# A nanobody against tick BolA-like protein 3

The starting design is a 118-residue nanobody that lies across a largely helical face of its target, BolA-like protein 3 from ticks (Ixodoidea), using its framework and all three CDR loops.

Target: MSTMSRILTGFISRFQAFRFLSHEALETNGEKSLASILQQKFPEASNIQVKDISGGCGAMYEVYVQSSIFRNLPRVQQHRLVNEALKTEIQDMHGIRIATAVPDK

Starting design: ELQLVESGGGLVQAGGSLTVSCAASGFTSSVLFEHWSRQAPGKERELVATIFSKGDTLYADTVKGRFTISRDNAKNTLYLQMNSLKPEDTAMYYCARFGSLPTSNVYWGQGTQVTVSG

Numbering is sequential along each chain and follows no antibody scheme. Binder framework residues 44 to 47 lie along the target from Ser68 to Leu73. CDR1 and CDR2 cover the target from Gln77 to Lys87, while CDR3 gathers around target Lys41. All structures and binding changes here are computed predictions, unconfirmed by measurement.

Each design makes swaps in the template, the best binder up to that point.

## CDR3 and CDR2 at the target helices

Suppose Ser104→Met is present. Does the nanobody become a poorer binder?

Prediction: Yes, a far poorer one. Ser104 hydrogen-bonds to target Lys41 and Glu89, whereas the methionine design has no reliable pose. A long, nonpolar side chain probably suits this charged spot badly.

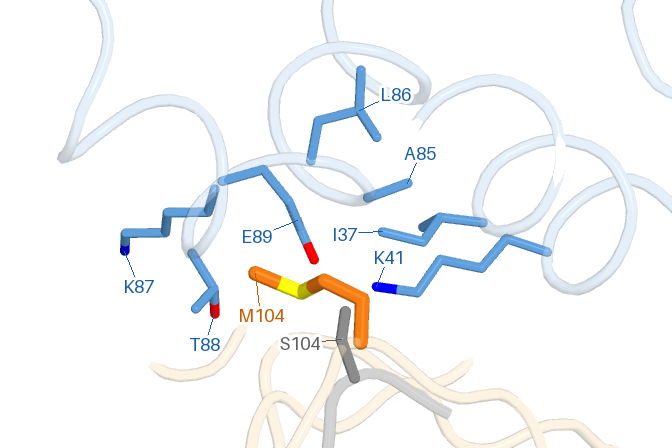
Ser104→Met is laid onto the template's pose, with the old side chain gray, the new one orange and target residues, including Lys41 and Glu89, blue. In every panel, a dashed line is a polar contact in that particular model; some don't hold up in repeat predictions, and the text doesn't count them.

How does Leu58→Ile/Leu101→Ser/Val106→Leu compare with the template in affinity?

Prediction: It outperforms the template and replaces it. Position 58 keeps target Gln77 and trades Leu73 for Arg80 and Leu81, while positions 101 and 106 let go of target Thr88 and Lys41. Elsewhere, binder Phe33 gains target Lys41. Isoleucine may fit the helix better, but no swap is isolated.

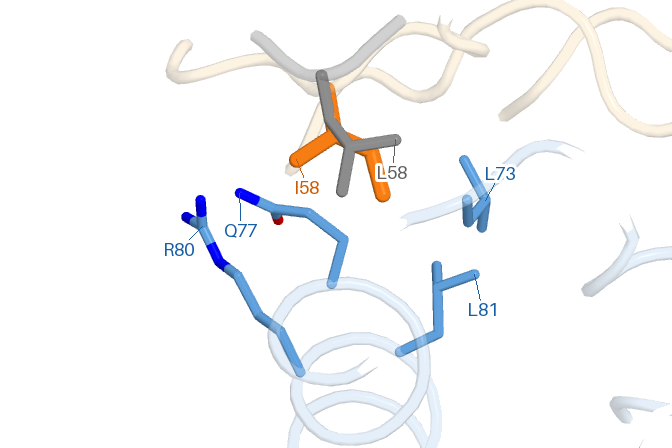
Leu58→Ile is shown with target Leu73, Gln77, Arg80 and Leu81.

With Asn105→Pro, is binding tightened or loosened?

Prediction: Greatly loosened, by the look of it. Asn105 hydrogen-bonds to target Gln40, and the proline design cannot be placed with confidence. Losing that bond or stiffening the loop may be costly in this template.

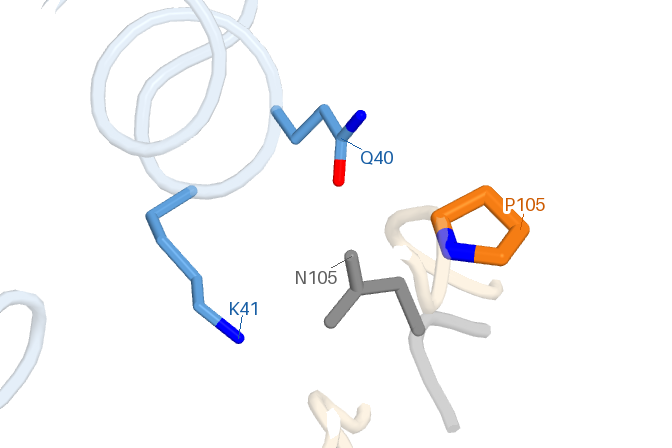
Asn105→Pro appears beside target Gln40 and Lys41.

## Around target Lys41 and Ala85

What effect does Phe33→Arg/Phe98→Ile have on affinity?

Prediction: Affinity decreases. Both phenylalanines rest against target Lys41, and Phe33 also covers Glu84 and Ala85. The new design sits differently, with Arg33 salt-bridged to target Glu27 and Ile98 grazing target Asn47 to Gln49. Added charge may unsettle the original packing.

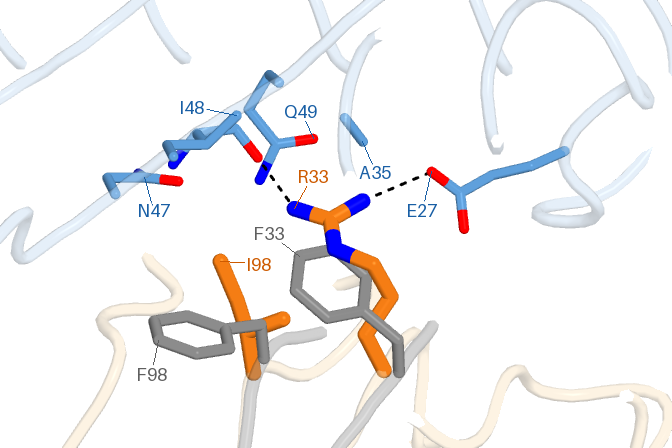
Phe33→Arg/Phe98→Ile is shown near target Glu27, Ala35 and Ile48, with the old binder laid onto the new pose.

Suppose the template carries Phe33→Tyr/Asp56→Trp. Is it a poorer binder?

Prediction: Yes, much poorer. Phe33's packing and Asp56's salt bridge to target Arg80 give way to an uncertain pose. Tryptophan cannot replace that charge pair, a plausible but unisolated cause.

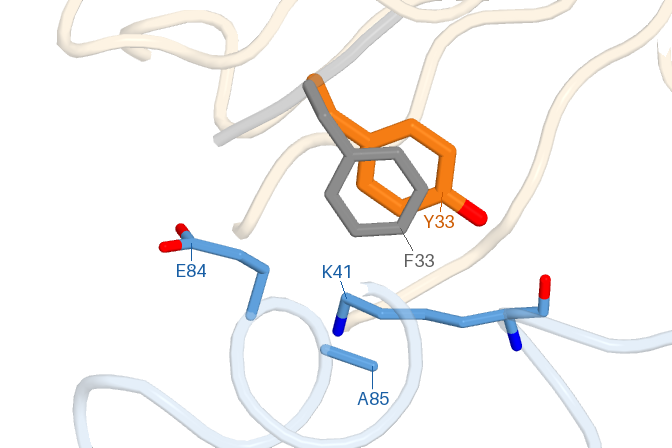
Phe33→Tyr is laid onto the template's pose beside target Lys41, Glu84 and Ala85.

How does Phe98→Leu measure up to the template?

Prediction: It binds better and becomes the template. Leu98 keeps target Lys41 and adds Ala85. The pose shifts, and binder Arg45, Leu47 and Leu106 form backbone hydrogen bonds with target Ser68, Ile69 and Gln40, respectively. The smaller side chain may let the backbones settle together.

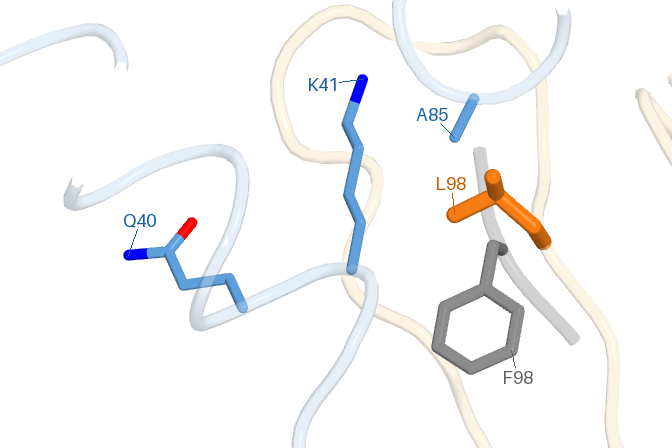
Phe98→Leu is shown with target Gln40, Lys41 and Ala85.

Does Phe33→Leu/Asn105→Pro/Leu106→Ala tighten or loosen binding?

Prediction: It seems to loosen it greatly. Leu33 keeps target Glu84 but loses Ala85, Pro105 only brushes target Gln40, and Ala106 preserves the leucine's contacts. CDR3 gains backbone hydrogen bonds to target Lys41, so suspicion falls on the missing ring at 33, without proof.

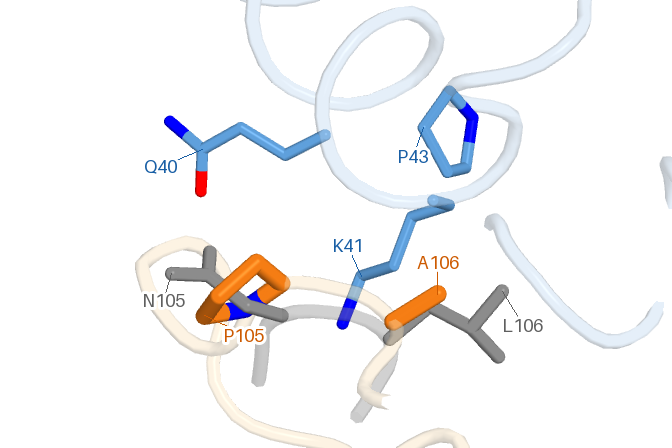
Asn105→Pro/Leu106→Ala appears with target Gln40, Lys41 and Pro43.

## Along target Gln77 to Glu84

How does Phe52→Tyr/Ser100→Phe/Ser104→Asn affect affinity?

Prediction: Affinity falls steeply. Phe52 lies on target Arg80, Leu81 and Glu84, while the serines skim target Thr88 and Lys41. With all three enlarged, no dependable pose emerges. Crowding is possible, but its source is unclear.

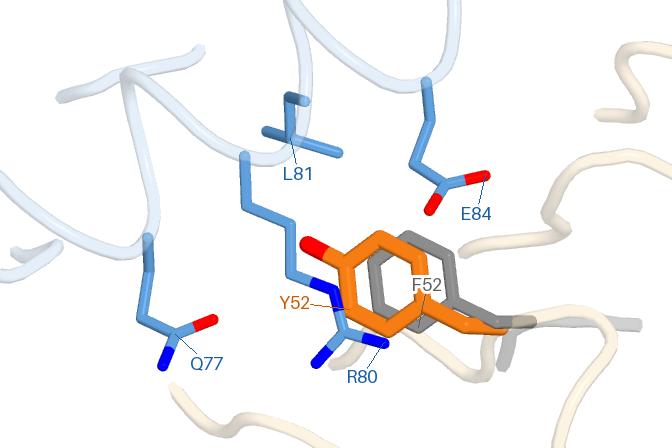
Phe52→Tyr is shown with target Arg80, Leu81 and Glu84.

Suppose Phe33→Trp/Ile58→Tyr is present. Does binding suffer?

Prediction: Yes, severely. Phe33 meets target Glu84 and Ala85, and Ile58 meets target Gln77 and Leu81. The new design finds no convincing placement, perhaps because this helix leaves little room for extra bulk.

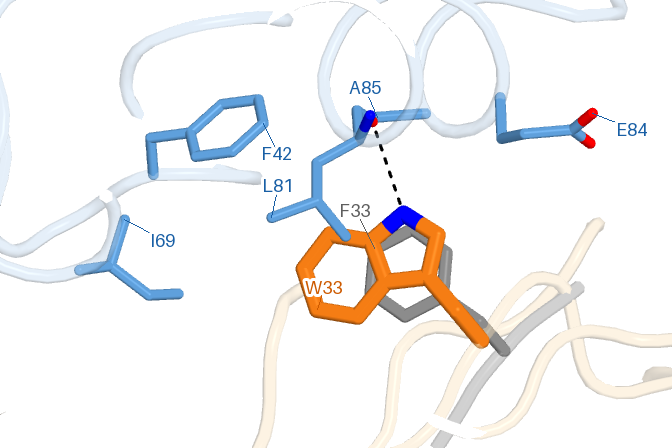
Phe33→Trp appears among target Phe42, Leu81, Glu84 and Ala85.

How does Ile58→Tyr/Leu106→Ala compare with the template?

Prediction: It falls far short. Tyr58 leaves target Leu81 for Leu73 and Pro74, and binder Asp61 and Thr62 lose target Asn72. Ala106 loses the backbone bond to target Gln40 and the packing against Lys41 and Pro43. The ring may be displacing the neighbouring framework.

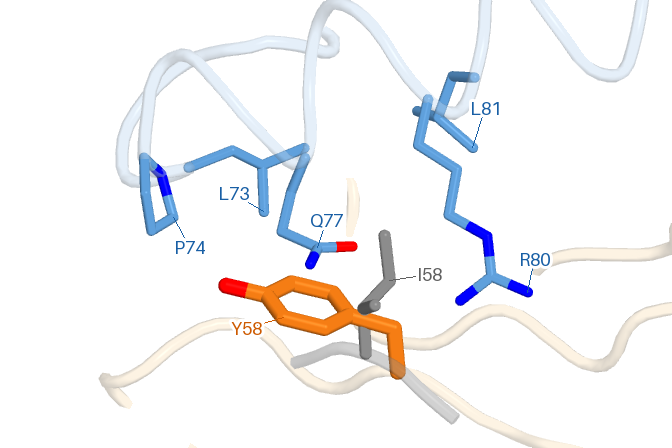
Ile58→Tyr is shown with target Leu73, Pro74, Gln77 and Leu81.

With Phe52→Gln/Tyr59→Val/Leu98→Ile, is binding tighter or looser?

Prediction: Much looser, it appears. No trustworthy pose remains. Tyr59 only grazes target Leu73, so the likelier losses are Phe52's ring on the helix or Leu98's fit against target Lys41 and Ala85.

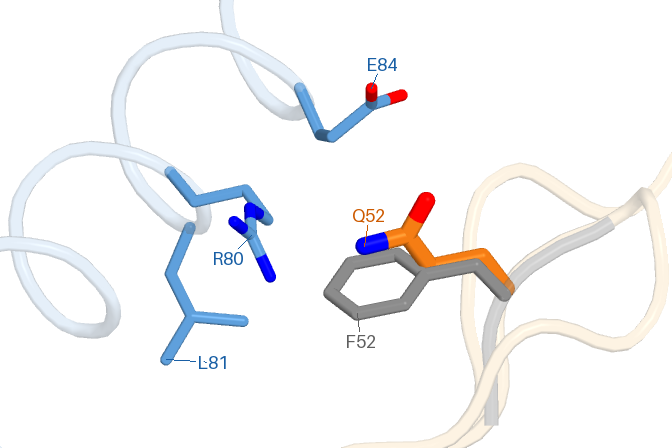
Phe52→Gln appears beside target Arg80, Leu81 and Glu84.

## The CDRs around target Gln40, Lys41 and Leu81

What does Leu98→Val/Asn105→Pro/Leu106→Ala do to affinity?

Prediction: Affinity increases, and this becomes the template. Val98 keeps target Lys41 but releases Ala85, Pro105 eases off target Gln40, and Ala106 retains its backbone bond there. Binder Gly99 and Ser101 gain backbone hydrogen bonds to target Lys41, and binder Pro102 meets target Ile37. The same gains appear in the much weaker Leu33 design, which suggests that they pay off only with Phe33, Val98 or both.

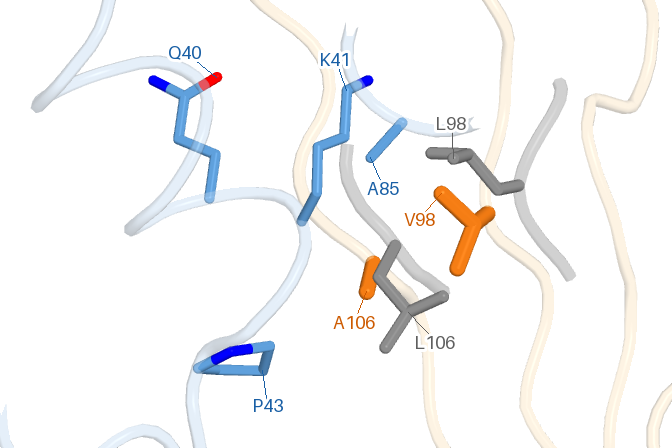
Leu98→Val/Leu106→Ala is shown with target Gln40, Lys41, Pro43 and Ala85.

Suppose Thr50→Asn/Tyr59→Val is added. Is the result a poorer binder?

Prediction: No, a better one, and it is carried forward. Asn50 touches target Leu81 as threonine does, and Val59 gives up a faint contact with target Leu73. These contacts hardly explain the gain, although binder Leu32 and Phe33 now reach target Glu84 and Phe42, respectively.

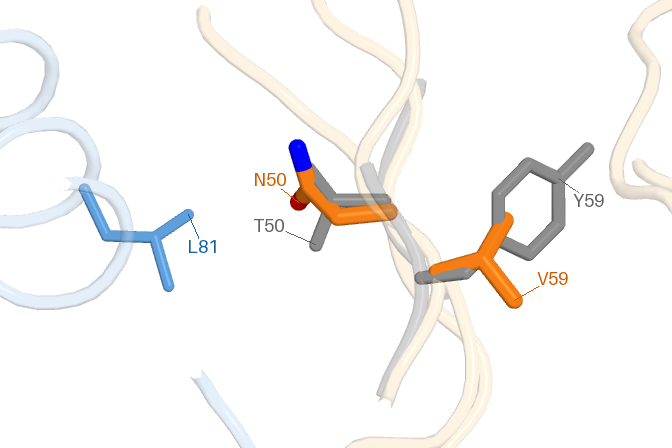
Thr50→Asn/Tyr59→Val appears with target Leu81.

Where does Phe33→Tyr/Ser100→Gln stand relative to the template?

Prediction: It matches it closely, and the template stays. Tyr33 loses target Phe42 but hydrogen-bonds to the backbone of target Leu81. Position 100 trades a glancing contact with target Lys41 for a hydrogen bond to Thr88. The new bonds may merely replace bonds to water. Tolerance of Tyr33 here points toward Asp56→Trp as the earlier problem.

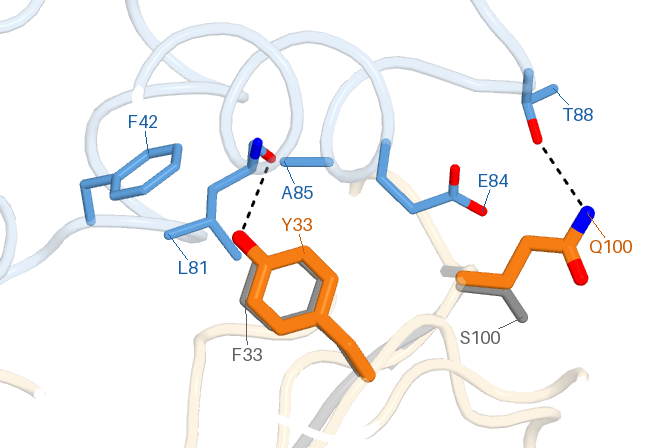
Phe33→Tyr/Ser100→Gln is shown with target Phe42, Leu81 and Thr88.

With Ser101→Arg, is binding tightened or loosened?

Prediction: Seemingly neither, so serine stays. Both residues bond to target Lys41 through their backbone, which probably makes the side chain unimportant.

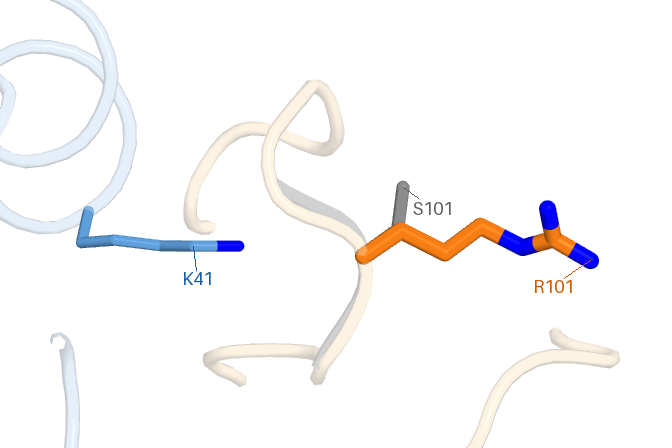
Ser101→Arg appears beside target Lys41.

What is the effect of Ile58→Trp/Thr103→Ser on affinity?

Prediction: Affinity drops sharply. Like tyrosine, Trp58 abandons target Leu81 for Leu73 and Pro74. Binder Asn50 loses target Leu81, and binder Asp61 loses its backbone bond to target Asn72. Position 103 skims target Gln40 either way, making the large ring the likelier cause.

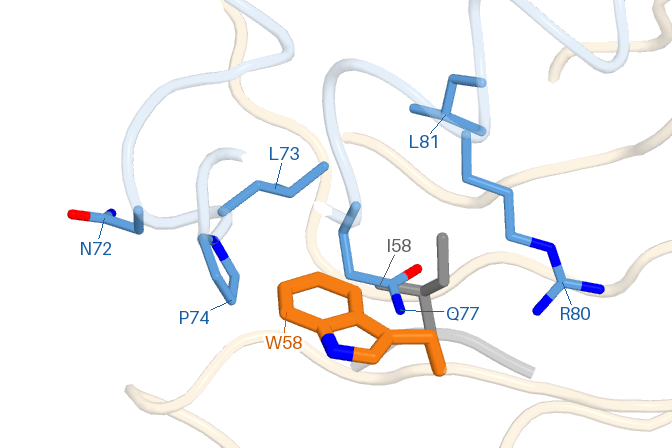
Ile58→Trp is shown with target Asn72, Leu73, Pro74 and Leu81.

Suppose Ser101→Arg/Thr103→Ser is present. Is the binder any poorer?

Prediction: No, about as good as before, and the template is unchanged. The backbone bond to target Lys41 and the light touch on Gln40 persist. Ser103 looks harmless, further implicating Trp58 in the previous design.

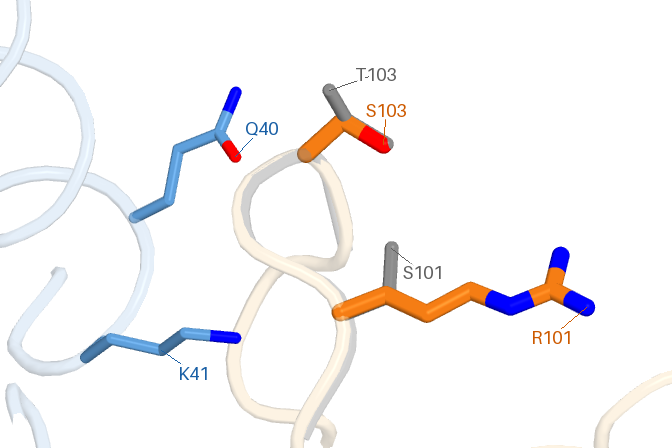
Ser101→Arg/Thr103→Ser appears with target Gln40 and Lys41.

How does Leu32→Tyr/Asp56→Ser/Pro105→Glu compare with the template?

Prediction: It falls far below it. Tyr32 keeps target Ala85 but exchanges Glu84 for Lys87 and a hydrogen bond to Thr88. Ser56 reduces the salt bridge with target Arg80 to a hydrogen bond, and Glu105 loses proline's slight contact with target Gln40. The lost charge pair may matter, even though binder Arg45 gains one with target Glu44.

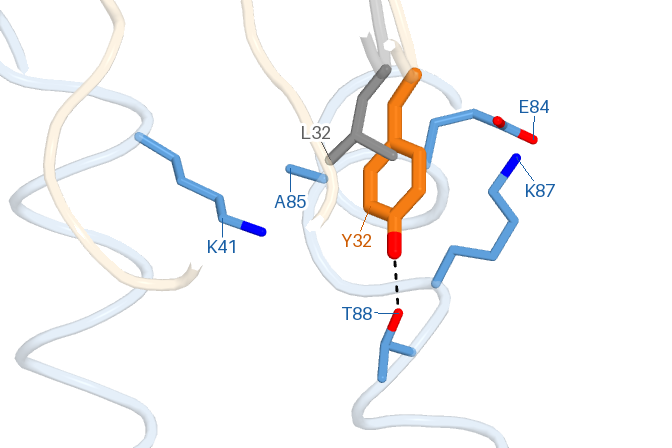
Leu32→Tyr is shown with target Glu84, Ala85, Lys87 and Thr88.

## The whole interface

The best design is the template completed by Thr50→Asn/Tyr59→Val, predicted to bind far better than the start. In all, it carries Thr50→Asn/Leu58→Ile/Tyr59→Val/Phe98→Val/Leu101→Ser/Asn105→Pro/Val106→Ala.

Final design: ELQLVESGGGLVQAGGSLTVSCAASGFTSSVLFEHWSRQAPGKERELVANIFSKGDTIVADTVKGRFTISRDNAKNTLYLQMNSLKPEDTAMYYCARVGSSPTSPAYWGQGTQVTVSG

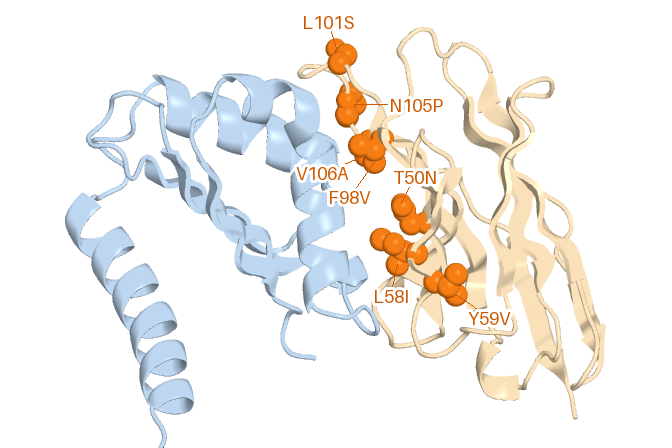
The final complex shows the target in pale blue and the binder in pale orange, with side chains that differ from the start as orange spheres.

The predictions favor a binder that covers the helix around target Leu81 with Phe33 (tyrosine can be tolerated), Phe52 and an aliphatic Ile58, while Asp56 pairs with target Arg80. They also favor keeping the backbone bonds from binder Leu47 and Asp61 to target Ile69 and Asn72.

In CDR3, they prefer leucine to phenylalanine at 98, and better still Val98 together with Pro105 and Ala106, a loop whose backbone bonds to target Gln40 and Lys41. Position 101 accepts serine or arginine.

They argue against methionine at 104 and against Pro105 alone in the Phe98 loop. On evidence from combined swaps only, they also disfavor large rings at 58, removal of the acid at 56, tyrosine or glutamine at 52, isoleucine at 98, and arginine, leucine or tryptophan at 33.